The nanobody covered a surface of casein kinase II subunit beta from Nematocida where helices sit beside beta strands and their connecting loops, with hydrophobic side chains mixed among charged ones.

Target sequence: MLVSSSEEYDTTSSDMDWIDRFVDGFTDQIILRVDQSFIDDPFNLFGISDIIKGYDKAIKAFRGEDIYIPPEISVSLYYMIHQRYILTKKGLDSMHTVISSGVYGKCPRVICNGYPFLPIGLSEVPHKSNVKLFCNNCKEIYEPRNELSQVDGCAFGSTFPNLFILMYKNLFPKKKQENQKYIPRIFGFKVVN

Starting nanobody: EVQLVESGGGVVQPGGSLRLSCAASGFTLSRYSMYWYRQAAGIERELIAAILNTGFTAYVDSVKGRFTISRDNSENTMYLQMNSLRAEDTGLYYCARSNIDTRGGTRRLDQIWGQGTLVTVSS

Predicted starting complex, target first:
């Protein structure tokens, strides 16, 4: 039989790559495990080398080489890759699962009645601001109160919420407007001419 | 200054076609994700199509297969080709680019809008 106490003792730590360890470090699935095939395709990563110093060495580590990379570089590179991945069909489907499970929380305003938050970054590049939470009902951007506050906004970027809403409209039910019919319909129209 | 100008709206019979244009000035359109919205009378403006800076396109179910979003980078212009038009497609059509507004100490995700172009589908 293939049973060994040394294999069992070391299997998890020796079999996990950097990405698995990084993603598993979050208490919820707030950051996706990006498919290796996405990382391996240079077309998907075009232009990141202009942003991430040390890119050439760091990407080798993500592609399986046993190379030490300073965590600041590895984390920033992974966030830039994650930002692009969540805009793909497969990444959007994975985000749909995570958002539907309530990982990012709900809007606290009473008028929003528990509208799901979407993660958003205010910048596409690292080291500008942390991830924020967007409510499509009130259109406001909120500060997270959990471990997302330590995540760079470039992990999600600014495009993700609109694309996600386009693809999964059923998660964003329209609100009842009885008390708003007399005023918000006027403000809800852009007056043309 | 950043400006978006829509054109190409008009009156068309059901089953007909129209092509809307969105001319951008003050920024390079291909560096941004761009959107088409529509607004029927008495209804809030709804997002119907997107084209990302990568060229990826996406649509709401009600227009999939009938509408095609595209852009011409040399003309700095985005398009919406609308085929097999239906009465429920009637409304004002806006192009938009995402904007993050920080006024009043509150951050909001809003849009930079054009003026809108009217599409009327009626027999």
């Amino acid at each position: 039989m293939l049973v060994s106490s040394s294999e069992e003792y070391d299997t998890t730590s020796s079999d996990m790559d950097w990405i698995d360890r990084f993603v598993d470090g979050f208490t919820d699935q707030i950051i996706l495990r990006v498919d290796q095939s996405f990382i391996d395709d240079p077309f998907n990563l075009f232009g990141i080398s202009d942003i991430i110093k040390g890119y050439d060495k760091a990407i080798k580590a993500f592609r399986g080489e046993d190379i030490y990379i300073p965590p600041e570089i590895s984390v920033s590179l992974y966030y830039m890759i994650h930002q692009r991945y969540i805009l793909t069909k497969k990444g959007l489907d994975s985000m749909h699962t995570v958002i539907s499970s309530g990982v990012y929380g709900k809007c606290p305003r009473v008028i929003c009645n528990g509208y799901p938050f979407l993660p958003i970054g205010l910048s596409e590049v690292p080291h500008k601001s942390n991830v924020k939470l967007f409510c499509n009902n009130c259109k406001e951007i909120y500060e997270p109160r959990n471990e997302l506050s330590q995540v760079d906004g470039c992990a999600f970027g600014s495009t993700f919420p609109n694309l996600f809403i386009l693809m999964y409209k059923n998660l964003f039910p329209k609100k009842k407007q009885e008390n708003q019919k007399y005023i918000p319909r006027i403000f809800g129209f852009k007056v043309v001419n | 200054e950043v400006q978006l100008v829509e054109s190409g709206g008009g009156v068309v019979q059901p089953g007909g076609s129209l092509r809307l244009s969105c001319a951008a000035s003050g920024f390079t359109l291909s560096r941004y994700s761009m959107y088409w919205y529509r607004q029927a009378a008495g209804i809030e403006r709804e997002l119907i199509a997107a084209i990302l800076n990568t060229g990826f396109t996406a649509y709401v179910d009600s227009v999939k297969g009938r509408f095609t979003i595209s852009r011409d980078n040399s003309e700095n212009t985005m398009y919406l080709q609308m085929n097999s038009l239906r009465a429920e497609d009637t409304g004002l059509y806006y192009c938009a680019r995402s904007n993050i507004d920080t006024r009043g100490g509150t951050r909001r995700l809003d849009q930079i809008w054009g003026q809108g172009t009217l599409v009327t589908v009626s027999s």

The effect of each mutation was judged from computed structures, so poses and outcomes alike are predictions, not measurements. Numbering runs sequentially along each chain rather than by an antibody scheme. Mutations are always on the binder, and the baseline is the best design at that point.

## Trial 1: F56K, S98T, Q111L

Per the model, binding after F56K, S98T and Q111L fell far below the starting design's. F56 in CDR2 had grazed target L87, while S98 and Q111 in CDR3 had brushed target N162. The variant could not be placed reliably. A charged lysine beside a leucine may have been costly, but the three effects could not be separated.

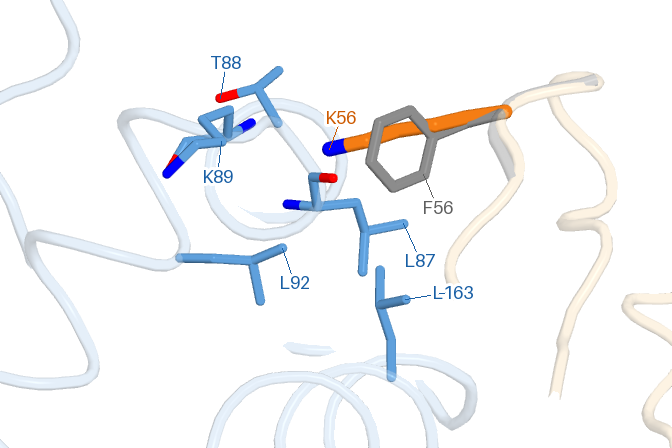
F56K laid onto the earlier pose near target L87, K89 and L163, with the old side chain gray, the new one orange and target residues blue. The close-ups each come from a single predicted structure, whose polar contacts are dashed; a bond that most other predictions lack is treated as absent in the text.

## Trial 2: L109M

Predicted binding after L109M was about the same, so the baseline stayed. L109 in CDR3 rested against target I120 and F134, with a backbone hydrogen bond to target K139. Methionine kept all of this and also reached target P161. A flexible hydrophobic residue of similar size apparently suited the patch equally well.

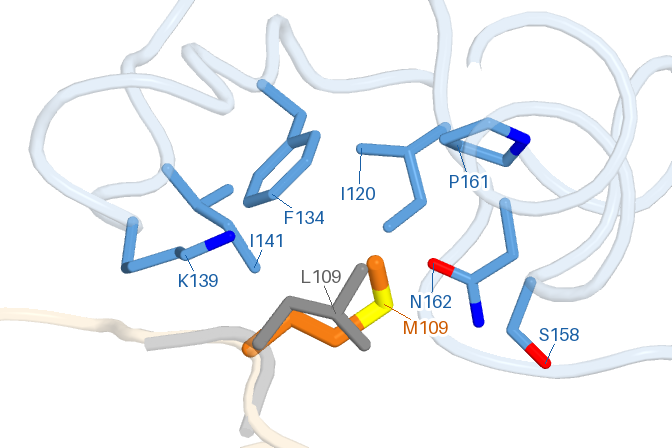
L109M among target I120, F134, K139 and P161.

## Trial 3: L52W

Variant L52W came out as strongly affinity-lowering in the prediction. L52 in CDR2 had leaned on target L87, and with tryptophan no dependable complex emerged. Both residues are hydrophobic, so the likely problem was fitting a broad, rigid indole against this helical surface.

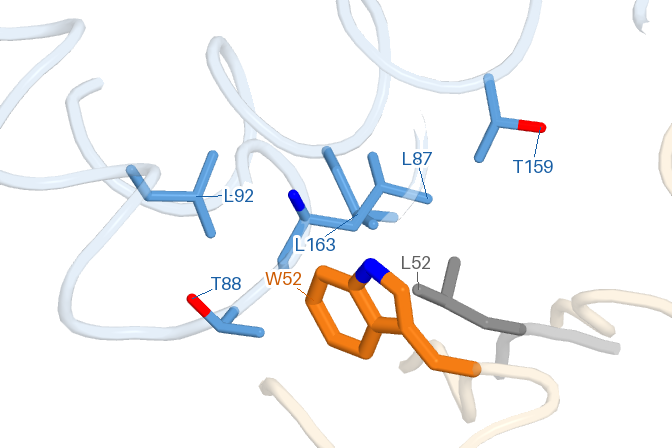
L52W near target L87, T159 and L163.

## Trial 4: N53K, N99E, R107L

With N53K, N99E and R107L, modelled binding moved upward, and all three entered the baseline. R107 in CDR3 had formed a salt bridge with target E143, but also sat near the positive charge of target K132. Leucine gave up both, kept the packing and backbone hydrogen bond with target I141, and added contact with target L122.

In CDR2, K53 made a salt bridge to target E124 where asparagine had no lasting partner, while position 99 had none before or after. Relieved repulsion, hydrophobic burial and the new charge pair were all plausible contributors, and the pose shifted too, so no single mutation could take the credit.

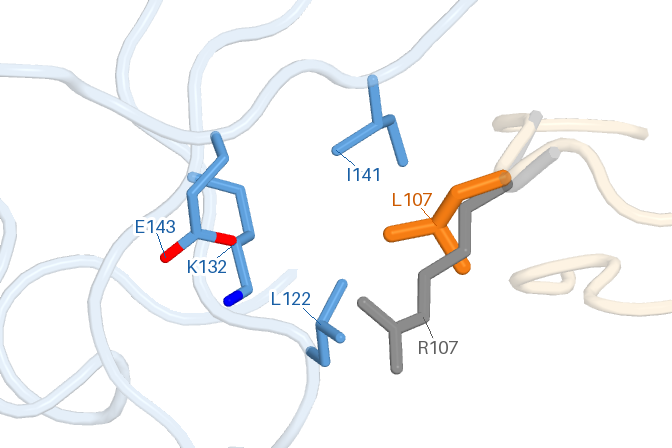
R107L beside target L122, K132, I141 and E143.

## Trial 5: S33R

Binding after S33R was predicted to be much weaker. S33 in CDR1 had hydrogen-bonded to target T159, and the arginine variant found no convincing placement. A serine close enough to make that bond probably left too little room for a long, charged replacement.

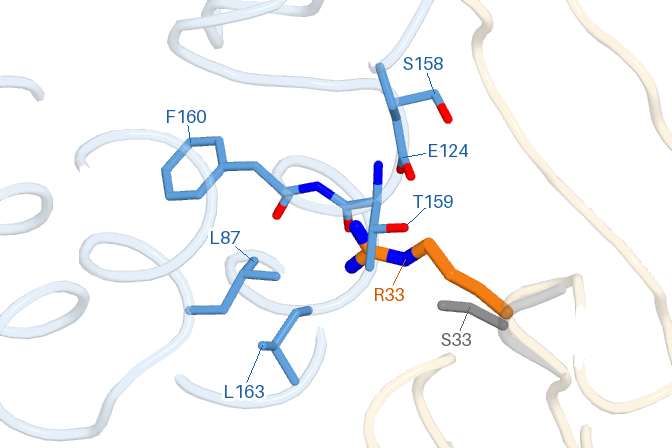
S33R laid onto the earlier pose near target E124, S158 and T159.

## Trial 6: S98L, R108Y, L109Q

The combination of S98L, R108Y and L109Q was computed to lower affinity sharply. Binder S98 had hydrogen-bonded to target N162, R108 had engaged the target's C138 backbone and E140 carboxylate, and L109 had covered target I120 and F134. No reliable pose remained. Each swap removed chemistry matched to its partner (a hydroxyl, a positive charge, a nonpolar surface), so any could have been responsible.

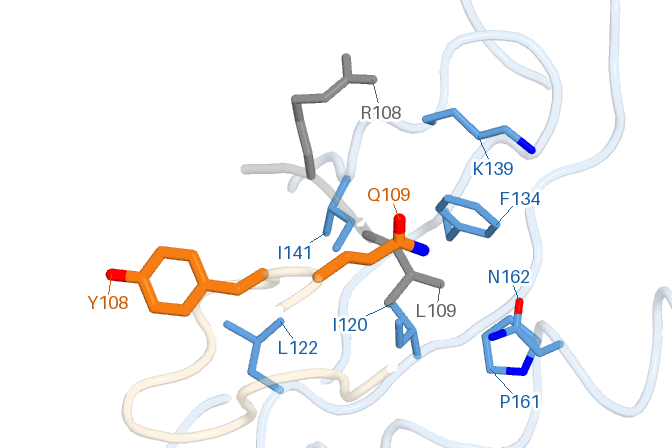
L109Q and R108Y laid onto the earlier pose near target I120, F134 and K139.

## Trial 7: S33P

Per the model, S33P moved binding upward, and proline joined the baseline. The hydrogen bond to target T159 gave way to packing against the same residue. Elsewhere, binder framework residue E44 gained contact with target K175, including a hydrogen bond to its backbone. The compact ring may have fitted the threonine better, or steadied CDR1.

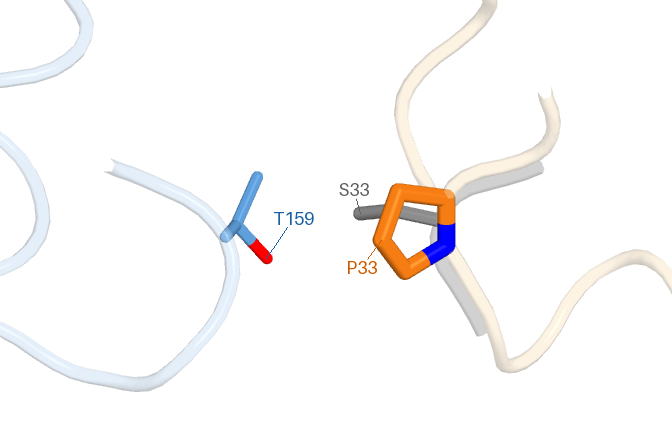
S33P next to target T159.

## Trial 8: I100L, L107H, L109I

Expected binding after I100L, L107H and L109I was far weaker. These CDR3 residues had covered a hydrophobic stretch of the target: I100 on L122, L107 on L122 and I141, and L109 on I120 and F134. The variant had no trustworthy pose. Histidine added polarity and the other swaps moved side-chain branch points, so either chemistry or shape could have spoiled the fit.

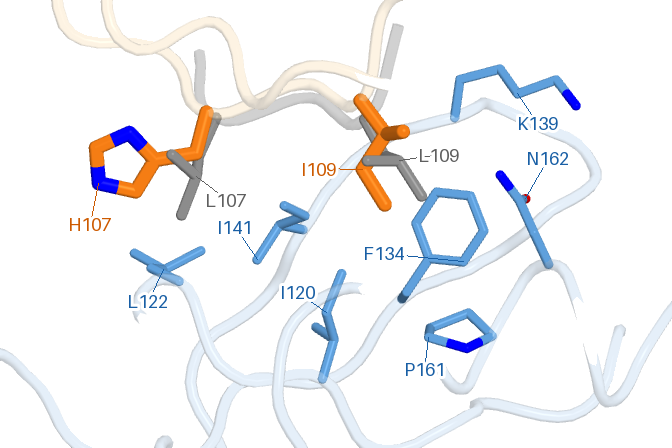
L109I and L107H near target I120, L122, F134 and I141.

## Trial 9: P33A, T102I, D110E

The variant carrying P33A, T102I and D110E was predicted to roughly preserve affinity and was not carried forward. Alanine only grazed target T159, where proline had packed, and CDR3 positions 102 and 110 had no stable contacts in either form. Binder I100 gained target I141, while binder E44 lost its hydrogen bond to target K175. Small gains and losses may have cancelled.

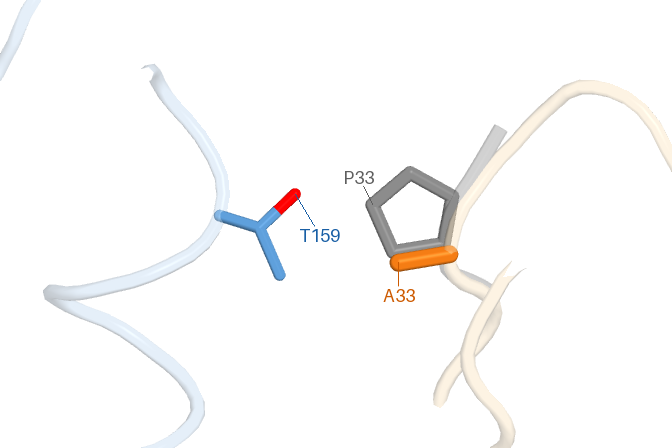
P33A next to target T159.

## Trial 10: Y59D, L107D, L109H

Modelled binding dropped steeply with Y59D, L107D and L109H. Y59 in CDR2 had lightly touched target L166, and the two leucines had covered target I120, L122, F134 and I141. The complex could no longer be modelled with confidence. All three mutations brought charged or polar groups to nonpolar partners, where shedding water would probably go unrewarded.

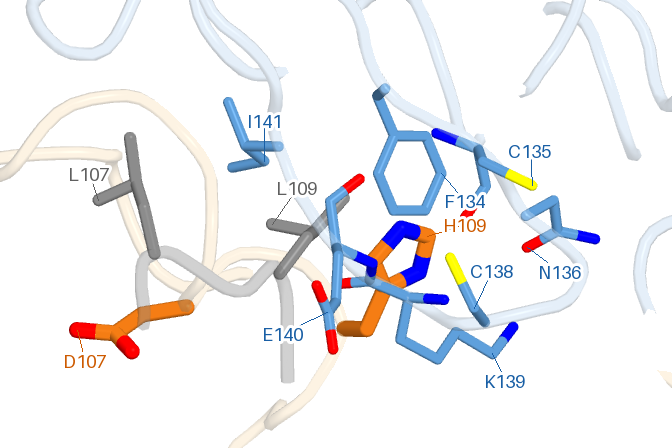
L109H and L107D laid onto the earlier pose near target F134, K139, E140 and I141.

## Trial 11: L52W, R108Y, Q111Y

Binding after L52W, R108Y and Q111Y was computed to be much weaker. In this baseline, binder L52 skimmed target T159 and L163, Q111 brushed target N162, and R108 held target C138, K139 and E140. No settled pose emerged. L52W had been damaging alone and may have sufficed here, though tyrosine at 108 also could not replace the salt bridge to E140.

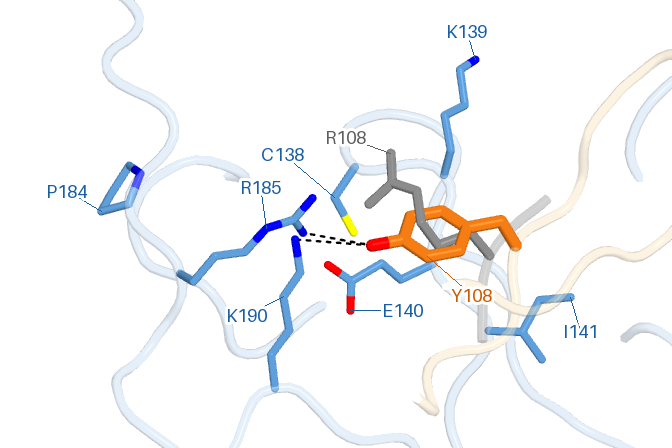
R108Y near target C138, K139 and E140.

## Trial 12: D101V

Variant D101V was predicted to enhance affinity and became the baseline. Neither aspartate nor valine at this CDR3 position contacted the target consistently, so direct contacts did not explain the gain. Neighbouring I100 picked up target I141, while binder E44 lost its hydrogen bond to target K175. An indirect effect on the loop's shape or charge was one possibility.

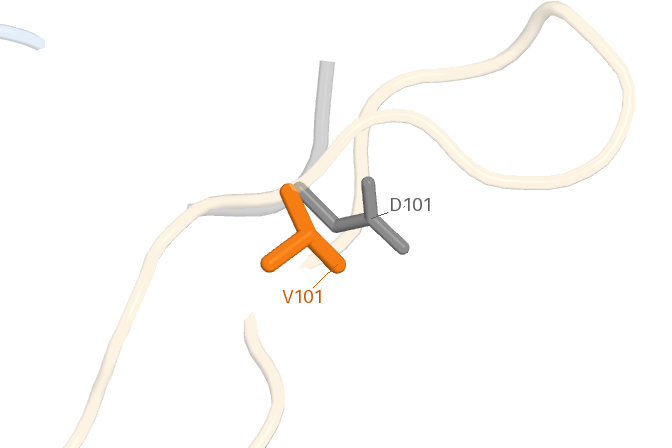
D101V, with no target residue close enough to be drawn.

## Trial 13: P33N, L52Y, Q111S

Per the model, P33N, L52Y and Q111S sent binding far below the baseline. Binder P33 had rested on target T159 and L52 on target L87, with Q111 just reaching target N162. The variant's placement was too uncertain to read. A bulky aromatic at 52 echoed the tryptophan result, although tyrosine was not tested alone.

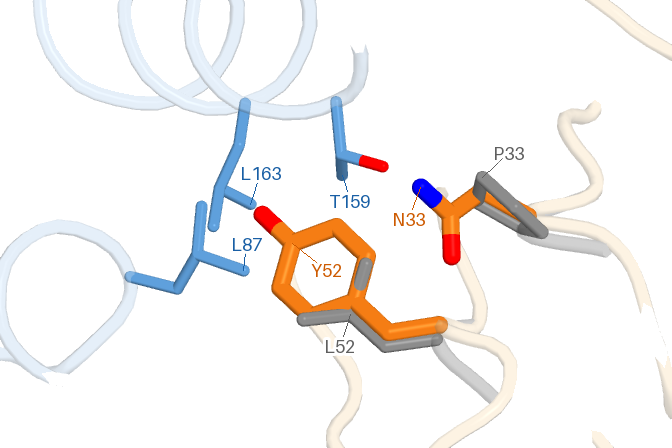
L52Y and P33N laid onto the earlier pose near target L87, T159 and L163.

## Trial 14: P33N, L52I, S98N

Predicted binding after P33N, L52I and S98N was weaker. N33 still packed against target T159 and added a hydrogen bond, while I52 contacted target T159 and L163 in place of L87. N98 merely brushed target N162, losing serine's hydrogen bond. Binder K53 regained a salt bridge to target E124, but L107 lost target L122. The new polar contacts apparently did not repay what was given up.

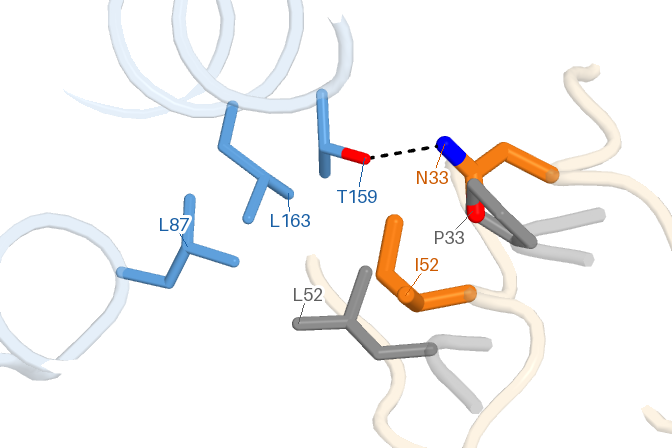
L52I and P33N beside target L87, T159 and L163.

## Trial 15: P33S, K53N, Q111M

Together, P33S, K53N and Q111M were modelled as strongly affinity-lowering. Serine traded proline's packing on target T159 for glancing contacts with E124, S158 and T159. N53 lay against target E124, where the baseline's lysine had no steady contact, and M111 grazed target N162 as glutamine had.

The pose shifted: binder L52 gained target T159, but V60 lost target K169 and S98 lost its hydrogen bond to target N162. Undoing the helpful S33P probably contributed, though its share was unclear.

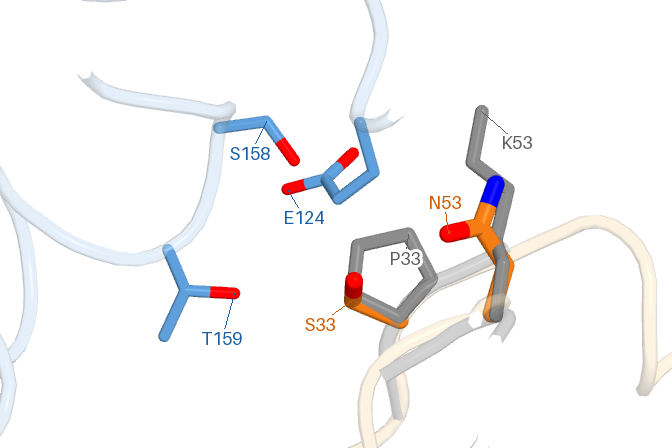
P33S and K53N near target E124, S158 and T159, with the old binder laid onto the new pose.

## Trial 16: L107I

With L107I, computed binding moved neither clearly up nor down, and the baseline kept leucine. Isoleucine preserved the packing against target L122 and I141 and the backbone bond to I141, while binder T106 gained contact with target E140. Either aliphatic shape seemed to serve here.

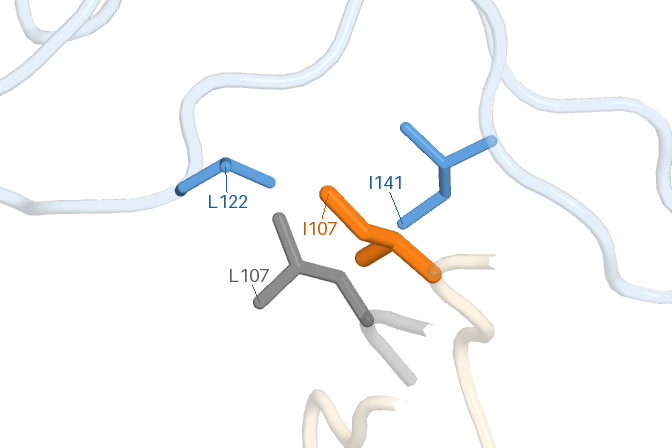
L107I against target L122 and I141.

## The best design and what the target favors

The best design was the trial 12 variant, carrying S33P, N53K, N99E, D101V and R107L. Its predicted binding was far better than the start's, with a confidently modelled interface.

Final nanobody: EVQLVESGGGVVQPGGSLRLSCAASGFTLSRYPMYWYRQAAGIERELIAAILKTGFTAYVDSVKGRFTISRDNSENTMYLQMNSLRAEDTGLYYCARSEIVTRGGTLRLDQIWGQGTLVTVSS

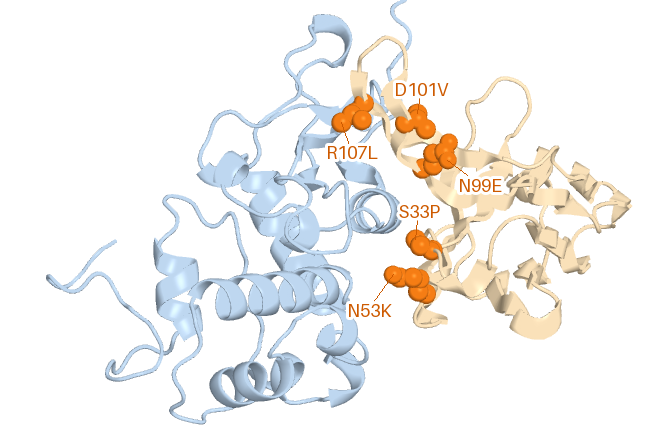
The whole final complex, with the target pale blue, the binder pale orange and side chains that differ from the start as orange spheres.

The predictions favor a CDR3 that pairs its backbone with target K139 and I141 while laying aliphatic side chains over target I120, L122, F134 and I141. That means isoleucine at binder position 100, leucine or isoleucine at 107, and leucine or methionine at 109. Between the last two, R108 reaches the target's C138 backbone and K139. Valine is preferred to aspartate at 101 despite lacking a steady contact.

On the helical side, the predictions favor compact residues: proline at binder position 33 against target T159 (alanine may be tolerated), leucine at 52 against target L87, and serine at 98 bonded to target N162. Binder Y35, L47 and V60 extend the interface across target N162, L166 and K169, though they were never varied.

The clearest things to avoid are arginine at 33 and tryptophan at 52, each predicted to be very damaging alone. Polar or charged residues at 107 and 109, tyrosine at 108 and replacements for S98 also look unfavorable, but that evidence comes only from combined mutations.